# Designing a minibinder against dihydrofolate reductase

The target is dihydrofolate reductase from Eubacteriales, possibly a single domain of the protein.

Target sequence: MIAIAAVDRNWAIGYKGELLISLPEDQKGVFRKYTSGNTVAFGRKTLQTFKDEKLLPKRVNIILTRNESFEKEGAVILHNEDQLRDYENSHPDEKIFLIGGAEVYRTMLHLCDEAIITYINKEFTADAYFPNLDELEDWELSEVEPEVVSAVGVSFNVRHYKRIIN

Starting minibinder sequence: MDFEELFKKYKKLSDEELKQELAKLLSQDDEEIDKEFKEFVEFLEKKDERVYKIVKEFYEKFLQ

The predicted pose of the binder on its target:
């Protein structure tokens, strides 16, 4: 699977259940570009950040929740890591993107062999984080795309990471 | 999208606050919002020059 996230200089992804900043250049030029026509997997709390809790269009939406009674029309509901692994094995032609939130990244990053990171050149007040891949021995930076300057006054680089297979 | 309510909100914002609100709106993964945004630009042309200019710039950058 592929992890995809926007992080600040400290690998922060959120504050009080919200994104740090909205970047149309990232949403349209990175997130939508990579995930459209593919499969996305995310926690139930991440669904609450979508406008009107609407599923992401043109994608298979996998919602990860321990709540066995949870239902969402049009979504694939999975309850644990084993079910997500089984889904991936039974759908070998699907690209599956892990899109958050912090608990999902922290507990399921080991299922990923790539990460696409929008690295924002700013520090924000935050309480939610993506694991710092620059500090992990089993991850390496493979590509850095050119800097993008946003209409809202921050800049970012898209970084590509790969897991080192032992 | 309620154009009159959105204009009333946007008119009160500074340029930087307005840009942040437009960034939030255009970061929604919702094709209906993108379609309505063009109509909103046309609505604004006769309402307020400052708001129109900024909103039009975002439309041209992200939706054309």
């Amino acid at each position: 699977m592929i992890a995809i996230a926007a992080v600040d200089r400290n690998w922060a992804i959120g504050y009080k259940g919200e994104l740090l900043i909205s970047l149309p250049e990232d949403q349209k030029g990175v997130f939508r570009k990579y995930t459209s026509g593919n499969t996305v997997a995310f926690g139930r709390k991440t669904l609450q950040t979508f406008k009107d809790e609407k599923l992401l269009p043109k994608r298979v939406n996998i919602i990860l929740t321990r709540n066995e009674s949870f239902e969402k029309e049009g979504a694939v509901i999975l309850h644990n890591e084993d079910q997500l692994r089984d889904y991936e094995n039974s759908h070998p032609d699907e690209k599956i993107f892990l899109i958050g939130g912090a608990e999902v990244y922290r507990t399921m990053l080991h299922l990923c062999d790539e990460a696409i990171i929008t690295y924002i050149n700013k520090e924000f007040t935050a309480d939610a984080y993506f694991p710092n891949l620059d500090e992990l021995e089993d991850w390496e930076l493979s590509e850095v795309e050119p800097e993008v300057v946003s209409a809202v006054g921050v800049s970012f680089n898209v970084r590509h990471y790969k897991r080192i297979i032992n | 999208m309620d154009f009159e309510e959105l204009f009333k909100k946007y008119k009160k914002l500074s340029d930087e606050e307005l840009k942040q609100e437009l960034a939030k709106l255009l970061s929604q993964d919702d094709e209906e919002i993108d379609k309505e945004f063009k109509e909103f630009v046309e609505f604004l042309e006769k309402k307020d020059e400052r708001v129109y200019k900024i909103v039009k710039e975002f439309y041209e950058k992200f939706l054309q």

Every structure and outcome here is computed, and none has been measured in an experiment.

## Helix 2 and the flanking charges

Trial 1 makes the edits K19R, Q20L and V51I in the starting design, the first reference. In binder helix 2, K19 grazes the target's A151 and V152, and Q20 grazes V152. V51, in helix 4, makes no stable contact. Together, the edits yield a binder predicted to be tighter, and it becomes the reference. R19 hydrogen-bonds to the backbone of A151, L20 packs against the target's I21 and V152, and I51 stays off the interface. Leucine plausibly suits these nonpolar neighbours, though this trial cannot apportion the credit.

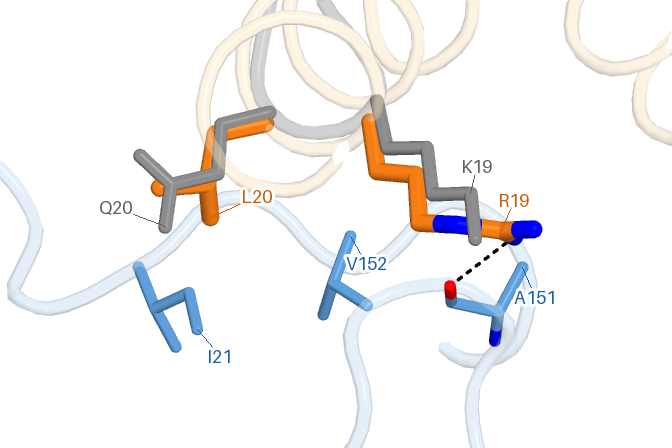
K19R and Q20L near the target's I21, A151 and V152, with old side chains in gray, new ones in orange and target residues in blue. Only one of the repeated predictions is pictured each time, with dashes for its possible hydrogen bonds; the text follows the consensus of the predictions, so the two can differ.

Trial 2 combines R19Q, Q28N and K61E. R19 bonds to the target's A151, and Q28, in the loop after helix 2, makes a backbone hydrogen bond to the target's R32. K61, in helix 4, forms a salt bridge with the target's E25 and bonds to the V149 backbone. With these edits, predicted affinity falls sharply, and the reference stands. Q19 loses its bond, N28 bonds to the target's Q27 instead, and E61 puts a negative charge beside E25. Repulsion is a likely contributor.

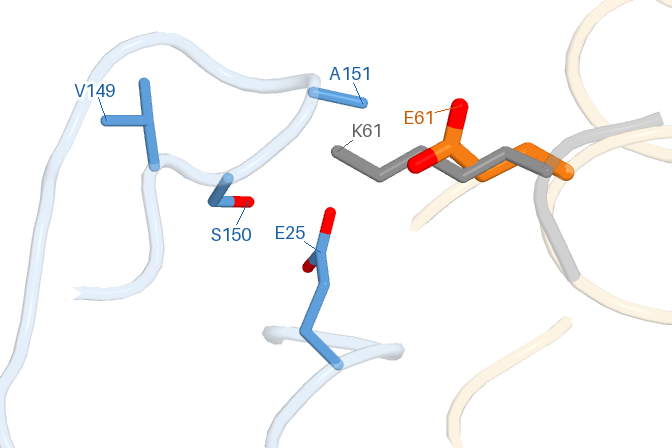
K61E beside the target's E25, V149, S150 and A151.

Trial 3 pairs S27N with D34S. S27 ends helix 2 and rests against the target's Q27, while D34, in helix 3, forms salt bridges with the target's K28 and R32. The variant is expected to bind far less tightly than the reference and is set aside. N27 bonds to the target's S22 and neighbouring contacts rearrange, while S34 holds nothing. A short, neutral serine probably cannot replace a carboxylate between positive side chains.

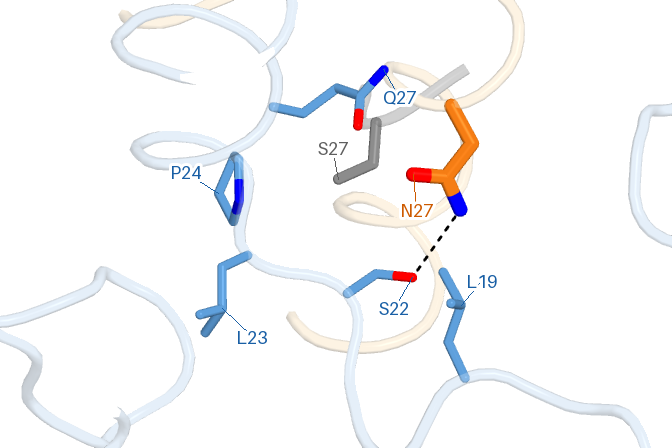
S27N among the target's S22, L23, P24 and Q27.

Trial 4 pairs D34S with L20F, replacing the leucine that lies against the target's I21 and V152. In this variant, modelled recognition of the target is much poorer, so neither edit is kept. F20 retains V152 but loses I21, and S34 again makes no lasting contact. The missing salt bridges are common to trials 3 and 4, which casts suspicion on D34S without isolating it.

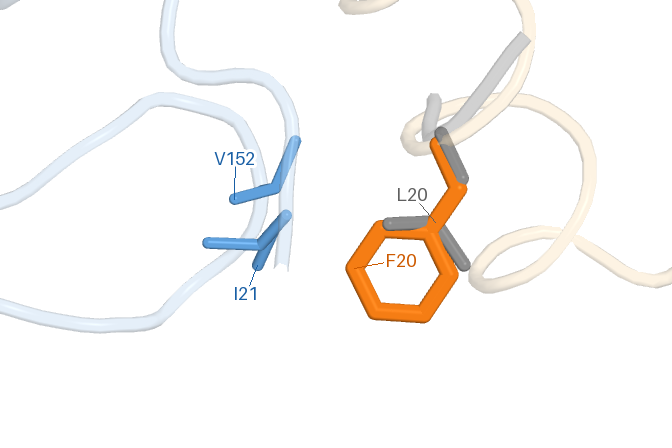
L20F next to the target's I21 and V152.

## The binder's loop and helix 4

Trial 5 makes the single edit D29W. This loop aspartate forms salt bridges with the target's R32 and R59, hydrogen-bonds to its Q27, and packs against L56 and P57. In silico, affinity declines steeply relative to the reference, which is retained. W29 only brushes R32, and the binder's L26 loses its hold on the target's P24 and K28. The pocket appears to need a small, negative group, and a bulky, neutral indole is neither.

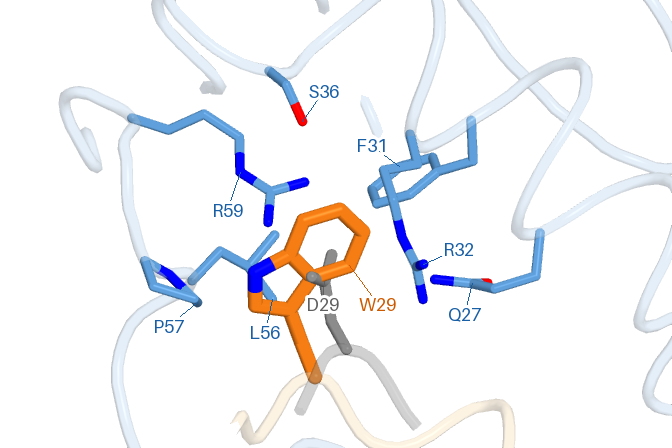
D29W with the target's Q27, R32, L56, P57 and R59.

Trial 6 combines D34Y, K61V and F62L. D34 and K61 both form salt bridges, and F62, in helix 4, packs against the target's P24, E25, K28 and A151. These edits yield a binder predicted to be much looser, and they are discarded. Y34 still hydrogen-bonds to R32 and V61 still touches E25, but neither is charged. L62 trades the ring's packing for a backbone bond to K28. Any of these losses could contribute.

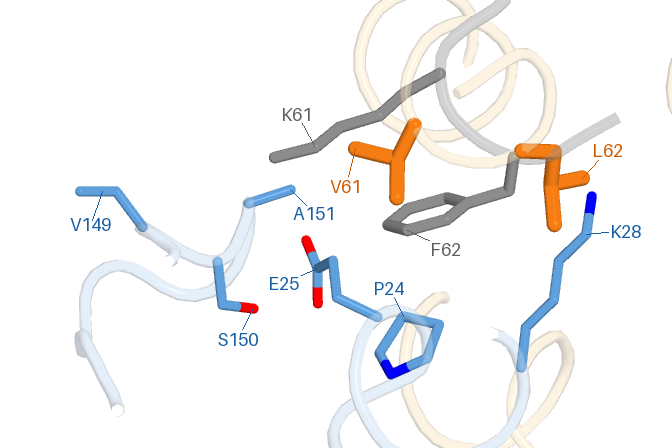
F62L and K61V near the target's P24, E25, K28 and A151.

Trial 7 makes D29M and K61H, replacing the partner of the target's R32 and R59 and the partner of its E25. With this pair, predicted affinity drops greatly, and the reference is unchanged. The variant cannot be placed reliably on the target, so its contacts are unknown. Methionine is neutral and histidine mostly so, and lost charge pairing is a reasonable guess.

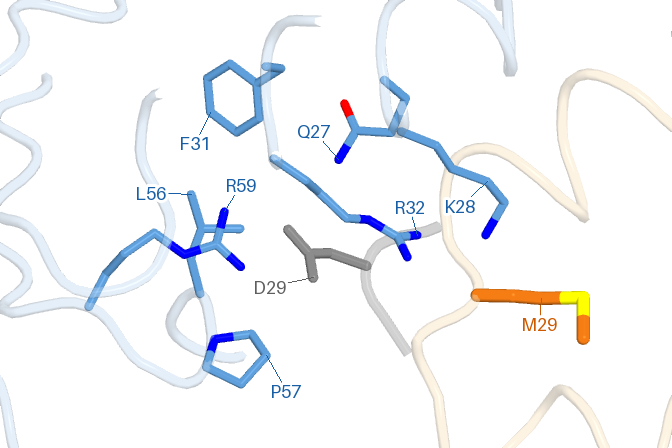
D29M, with the variant laid onto the earlier design's pose, near the target's Q27, R32 and R59.

## Helix 2 and the end of helix 4

Trial 8 combines R19K, S27A and L63F. R19 bonds to the target's A151, S27 lies against its Q27, and L63, near the end of helix 4, skims its K28. The variant should bind about as well as the reference, and it is not adopted. K19 loses the hydrogen bond, A27 packs against the target's P24, and F63 remains peripheral. Unless the edits offset one another, the arginine's bond seems dispensable.

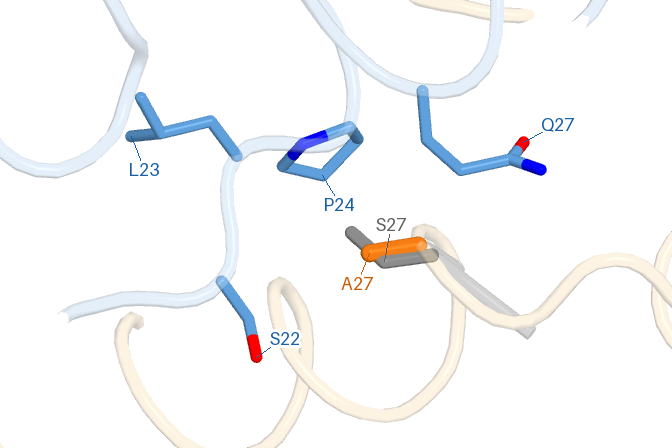
S27A beside the target's S22, L23, P24 and Q27.

Trial 9 makes L20Q alone, restoring the starting residue where leucine touches the target's I21 and V152. In this variant, computed recognition is poorer, so L20 stays. Q20 loses I21 and scarcely reaches V152. The leucine therefore contributes in its own right, probably by covering a nonpolar patch that an amide suits poorly.

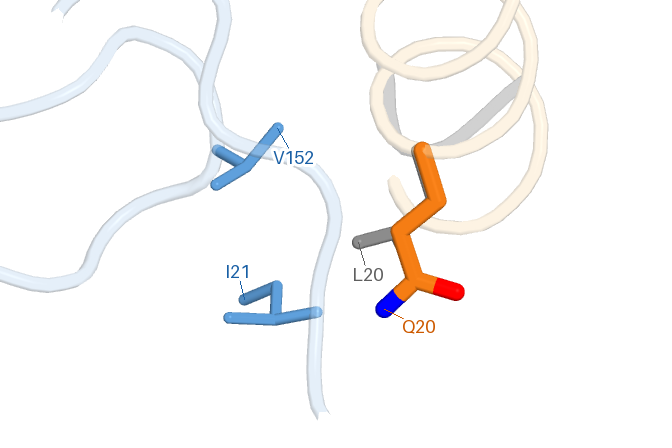
L20Q facing the target's I21 and V152.

Trial 10 pairs A23G with L63F. A23, in helix 2, packs against the target's P24, and L63 lies at the fringe of its K28. In silico, affinity improves, and the variant becomes the reference. G23 only grazes the target, and F63 has no stable contact. Elsewhere, R19 gains packing with the target's V152, S27 bonds to its L23 backbone and Q28 meets its K51, while F62 loses A151. Removing a methyl group may let helix 2 settle differently, but neither edit is tested alone.

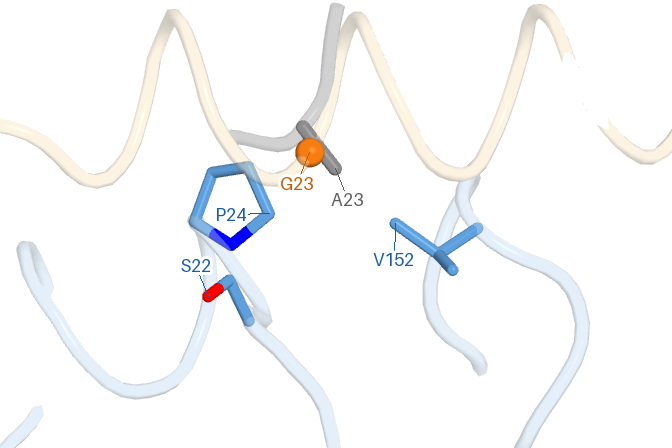
A23G near the target's S22, P24 and V152.

## Helix 3 and positions away from the target

Trial 11 makes I33E in helix 3, where the isoleucine packs against the target's K51. The edit yields a binder predicted to be equivalent to the reference, and it is not carried forward. E33 keeps the packing and adds a salt bridge with K51, while some contacts elsewhere lapse, including L20's with V152. The new ion pair may do little more than repay the cost of shedding water.

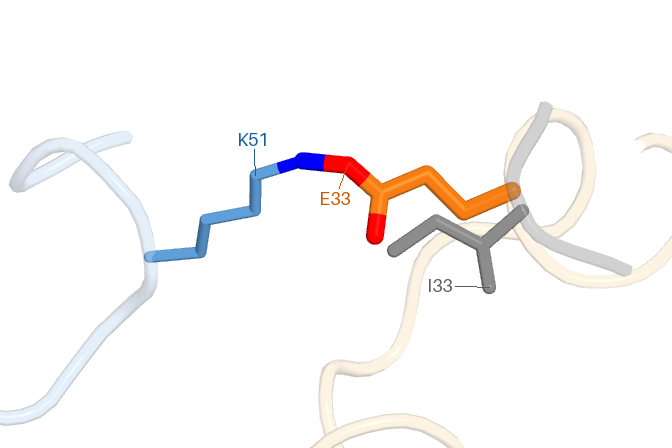
I33E beside the target's K51.

Trial 12 makes K38E at a helix 3 position with no lasting target contact. With this edit, predicted affinity stays about where it was, and the reference keeps K38. E38 is likewise out of contact, although I33 slips off the target's K51. The charge here presumably lies too far from the target to matter much.

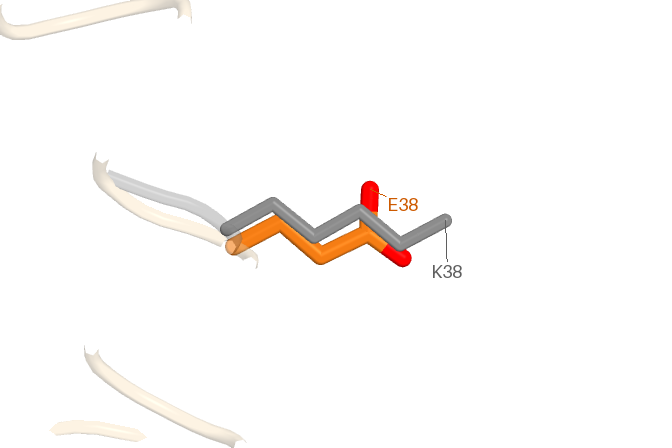
K38E, with no target residue close enough to be drawn.

Trial 13 makes V55A in helix 4, also at a position without stable target contact. The variant is expected to bind more tightly, and it takes over as the reference. A55 does not engage the target either. D29 shifts its packing from the target's P57 to its Q27, and S27 loses its bond to L23, but these changes do not explain the gain. An effect on the binder's own fold is possible, since alanine favors helices more than valine does.

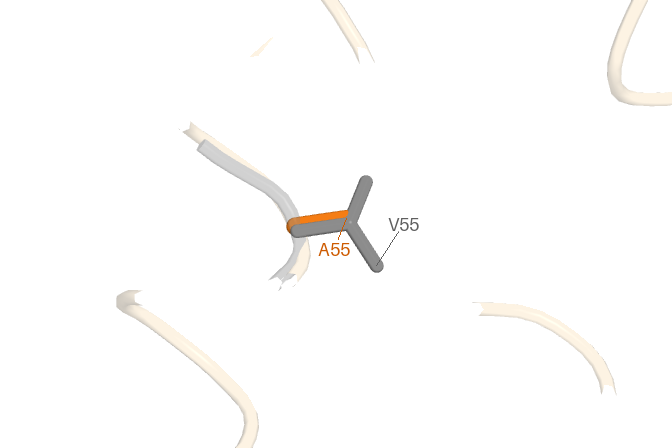
V55A, with no target residue near enough to be shown.

## The target's basic patch and the surface around E25

Trial 14 combines Q28W, D29Y and D34Q. Q28 packs against the target's K51, D29 pairs with its R59 and touches Q27, R32 and L56, and D34 bridges K28 and R32. In this variant, modelled recognition is far poorer, and the edits are dropped. W28 packs against the target's F50 and K51, Y29 lies against K28 with a backbone bond to R32, and Q34 disengages. The binder's E31 also loses its salt bridge with the target's K58. Aromatic packing seems a poor exchange for charge pairing here.

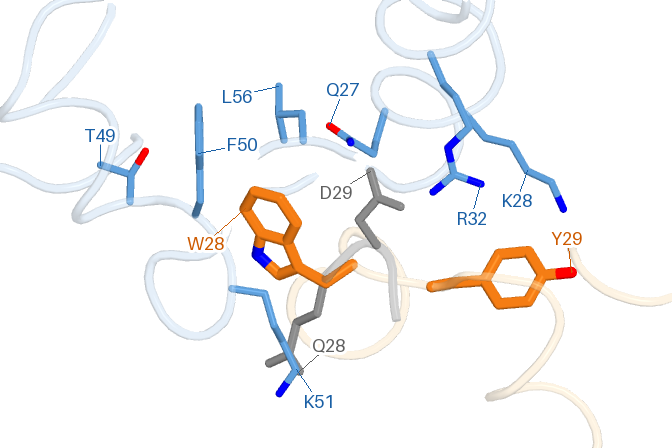
D29Y and Q28W, with the old binder laid onto the new pose, near the target's K28, R32, F50 and K51.

Trial 15 makes K61Y alone, replacing the lysine that pairs with the target's E25 and bonds to its V149 backbone. In silico, affinity declines, so K61 remains. Y61 hydrogen-bonds to both partners and adds packing against A151, but it cannot form the salt bridge. This suggests that the positive charge itself matters, consistent with the other replacements at this position.

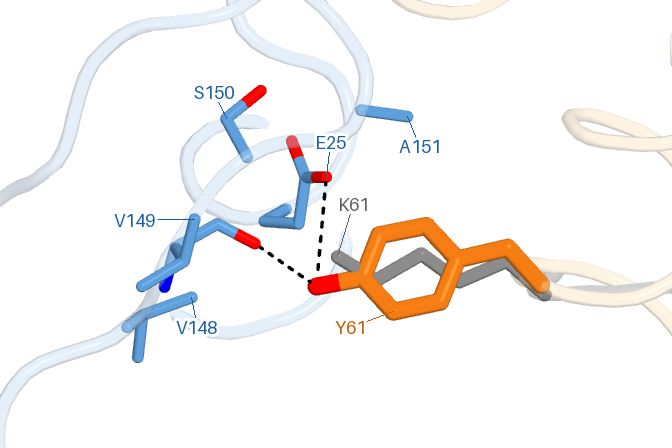
K61Y among the target's E25, V149 and A151.

Trial 16 pairs D34N with K61P, replacing the partner of the target's K28 and R32 and the partner of its E25. The edits yield a binder predicted to be far looser than the reference, which stays in place. N34 keeps only a hydrogen bond to K28, and P61 loses contact. Asparagine has aspartate's shape without its charge, and proline may also distort helix 4, so the blame cannot be divided.

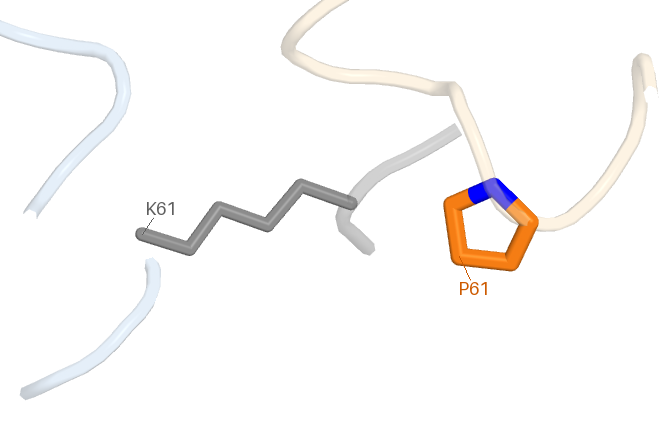
K61P, with the old binder laid onto the new pose and no target residue close enough to be drawn.

Trial 17 makes F62Y, adding a hydroxyl to the ring that packs against the target's P24 and E25. With this edit, predicted affinity falls steeply, and F62 is retained. Y62 keeps the packing and gains a hydrogen bond to E25, yet across the interface D29 loses the target's Q27 and Q28 loses K51. Accommodating the hydroxyl may shift the whole binder, although the local contacts do not explain so large a loss.

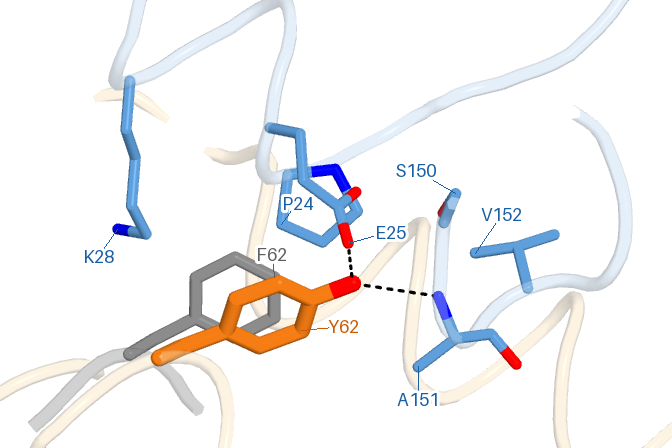
F62Y near the target's P24, E25, K28 and A151.

## What the target wants from a binder

The best design is the reference from trial 13. It carries K19R, Q20L, A23G, V51I, V55A and L63F, has a confidently modelled interface, and is predicted to bind far better than the starting design.

Final sequence: MDFEELFKKYKKLSDEELRLELGKLLSQDDEEIDKEFKEFVEFLEKKDERIYKIAKEFYEKFFQ

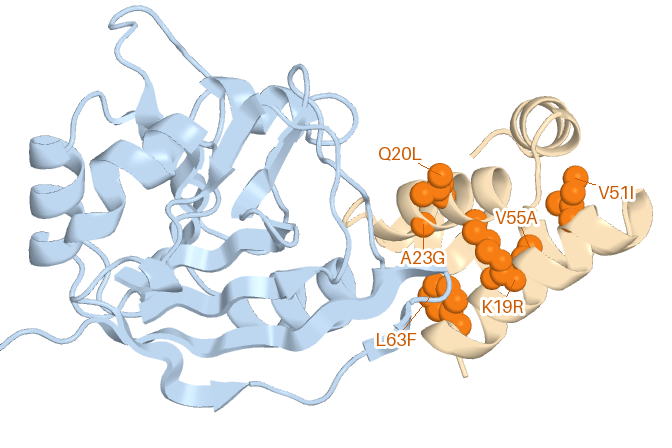
The final complex, with the target in pale blue, the binder in pale orange and side chains that differ from the start as orange spheres.

The predictions favor acidic binder residues against the target's basic patch: D29 by R32 and R59, and D34 between K28 and R32. The evidence is firmer for D29, since D34 is only changed alongside other residues. The binder's D30 and E31 extend this pairing to the target's K51 and K58 but are untested. Opposite the target's E25, the predictions favor a positive side chain, K61.

For packing, they favor leucine at binder position 20, against the target's I21 and V152, and phenylalanine at 62, against P24 and E25. The binder's L26 on P24 and F58 on A151 and V152 complete this surface, though neither is varied. Alanine is preferred to valine at 55 for unclear reasons, and glycine at 23 is supported only together with F63.

The changes to avoid are removing the charge at binder positions 29, 34 or 61, making 20 polar and adding a hydroxyl at 62. Extra contacts alone are a poor guide: the new salt bridge at 33 brings no predicted gain, and the new hydrogen bond at 62 comes with a large predicted loss.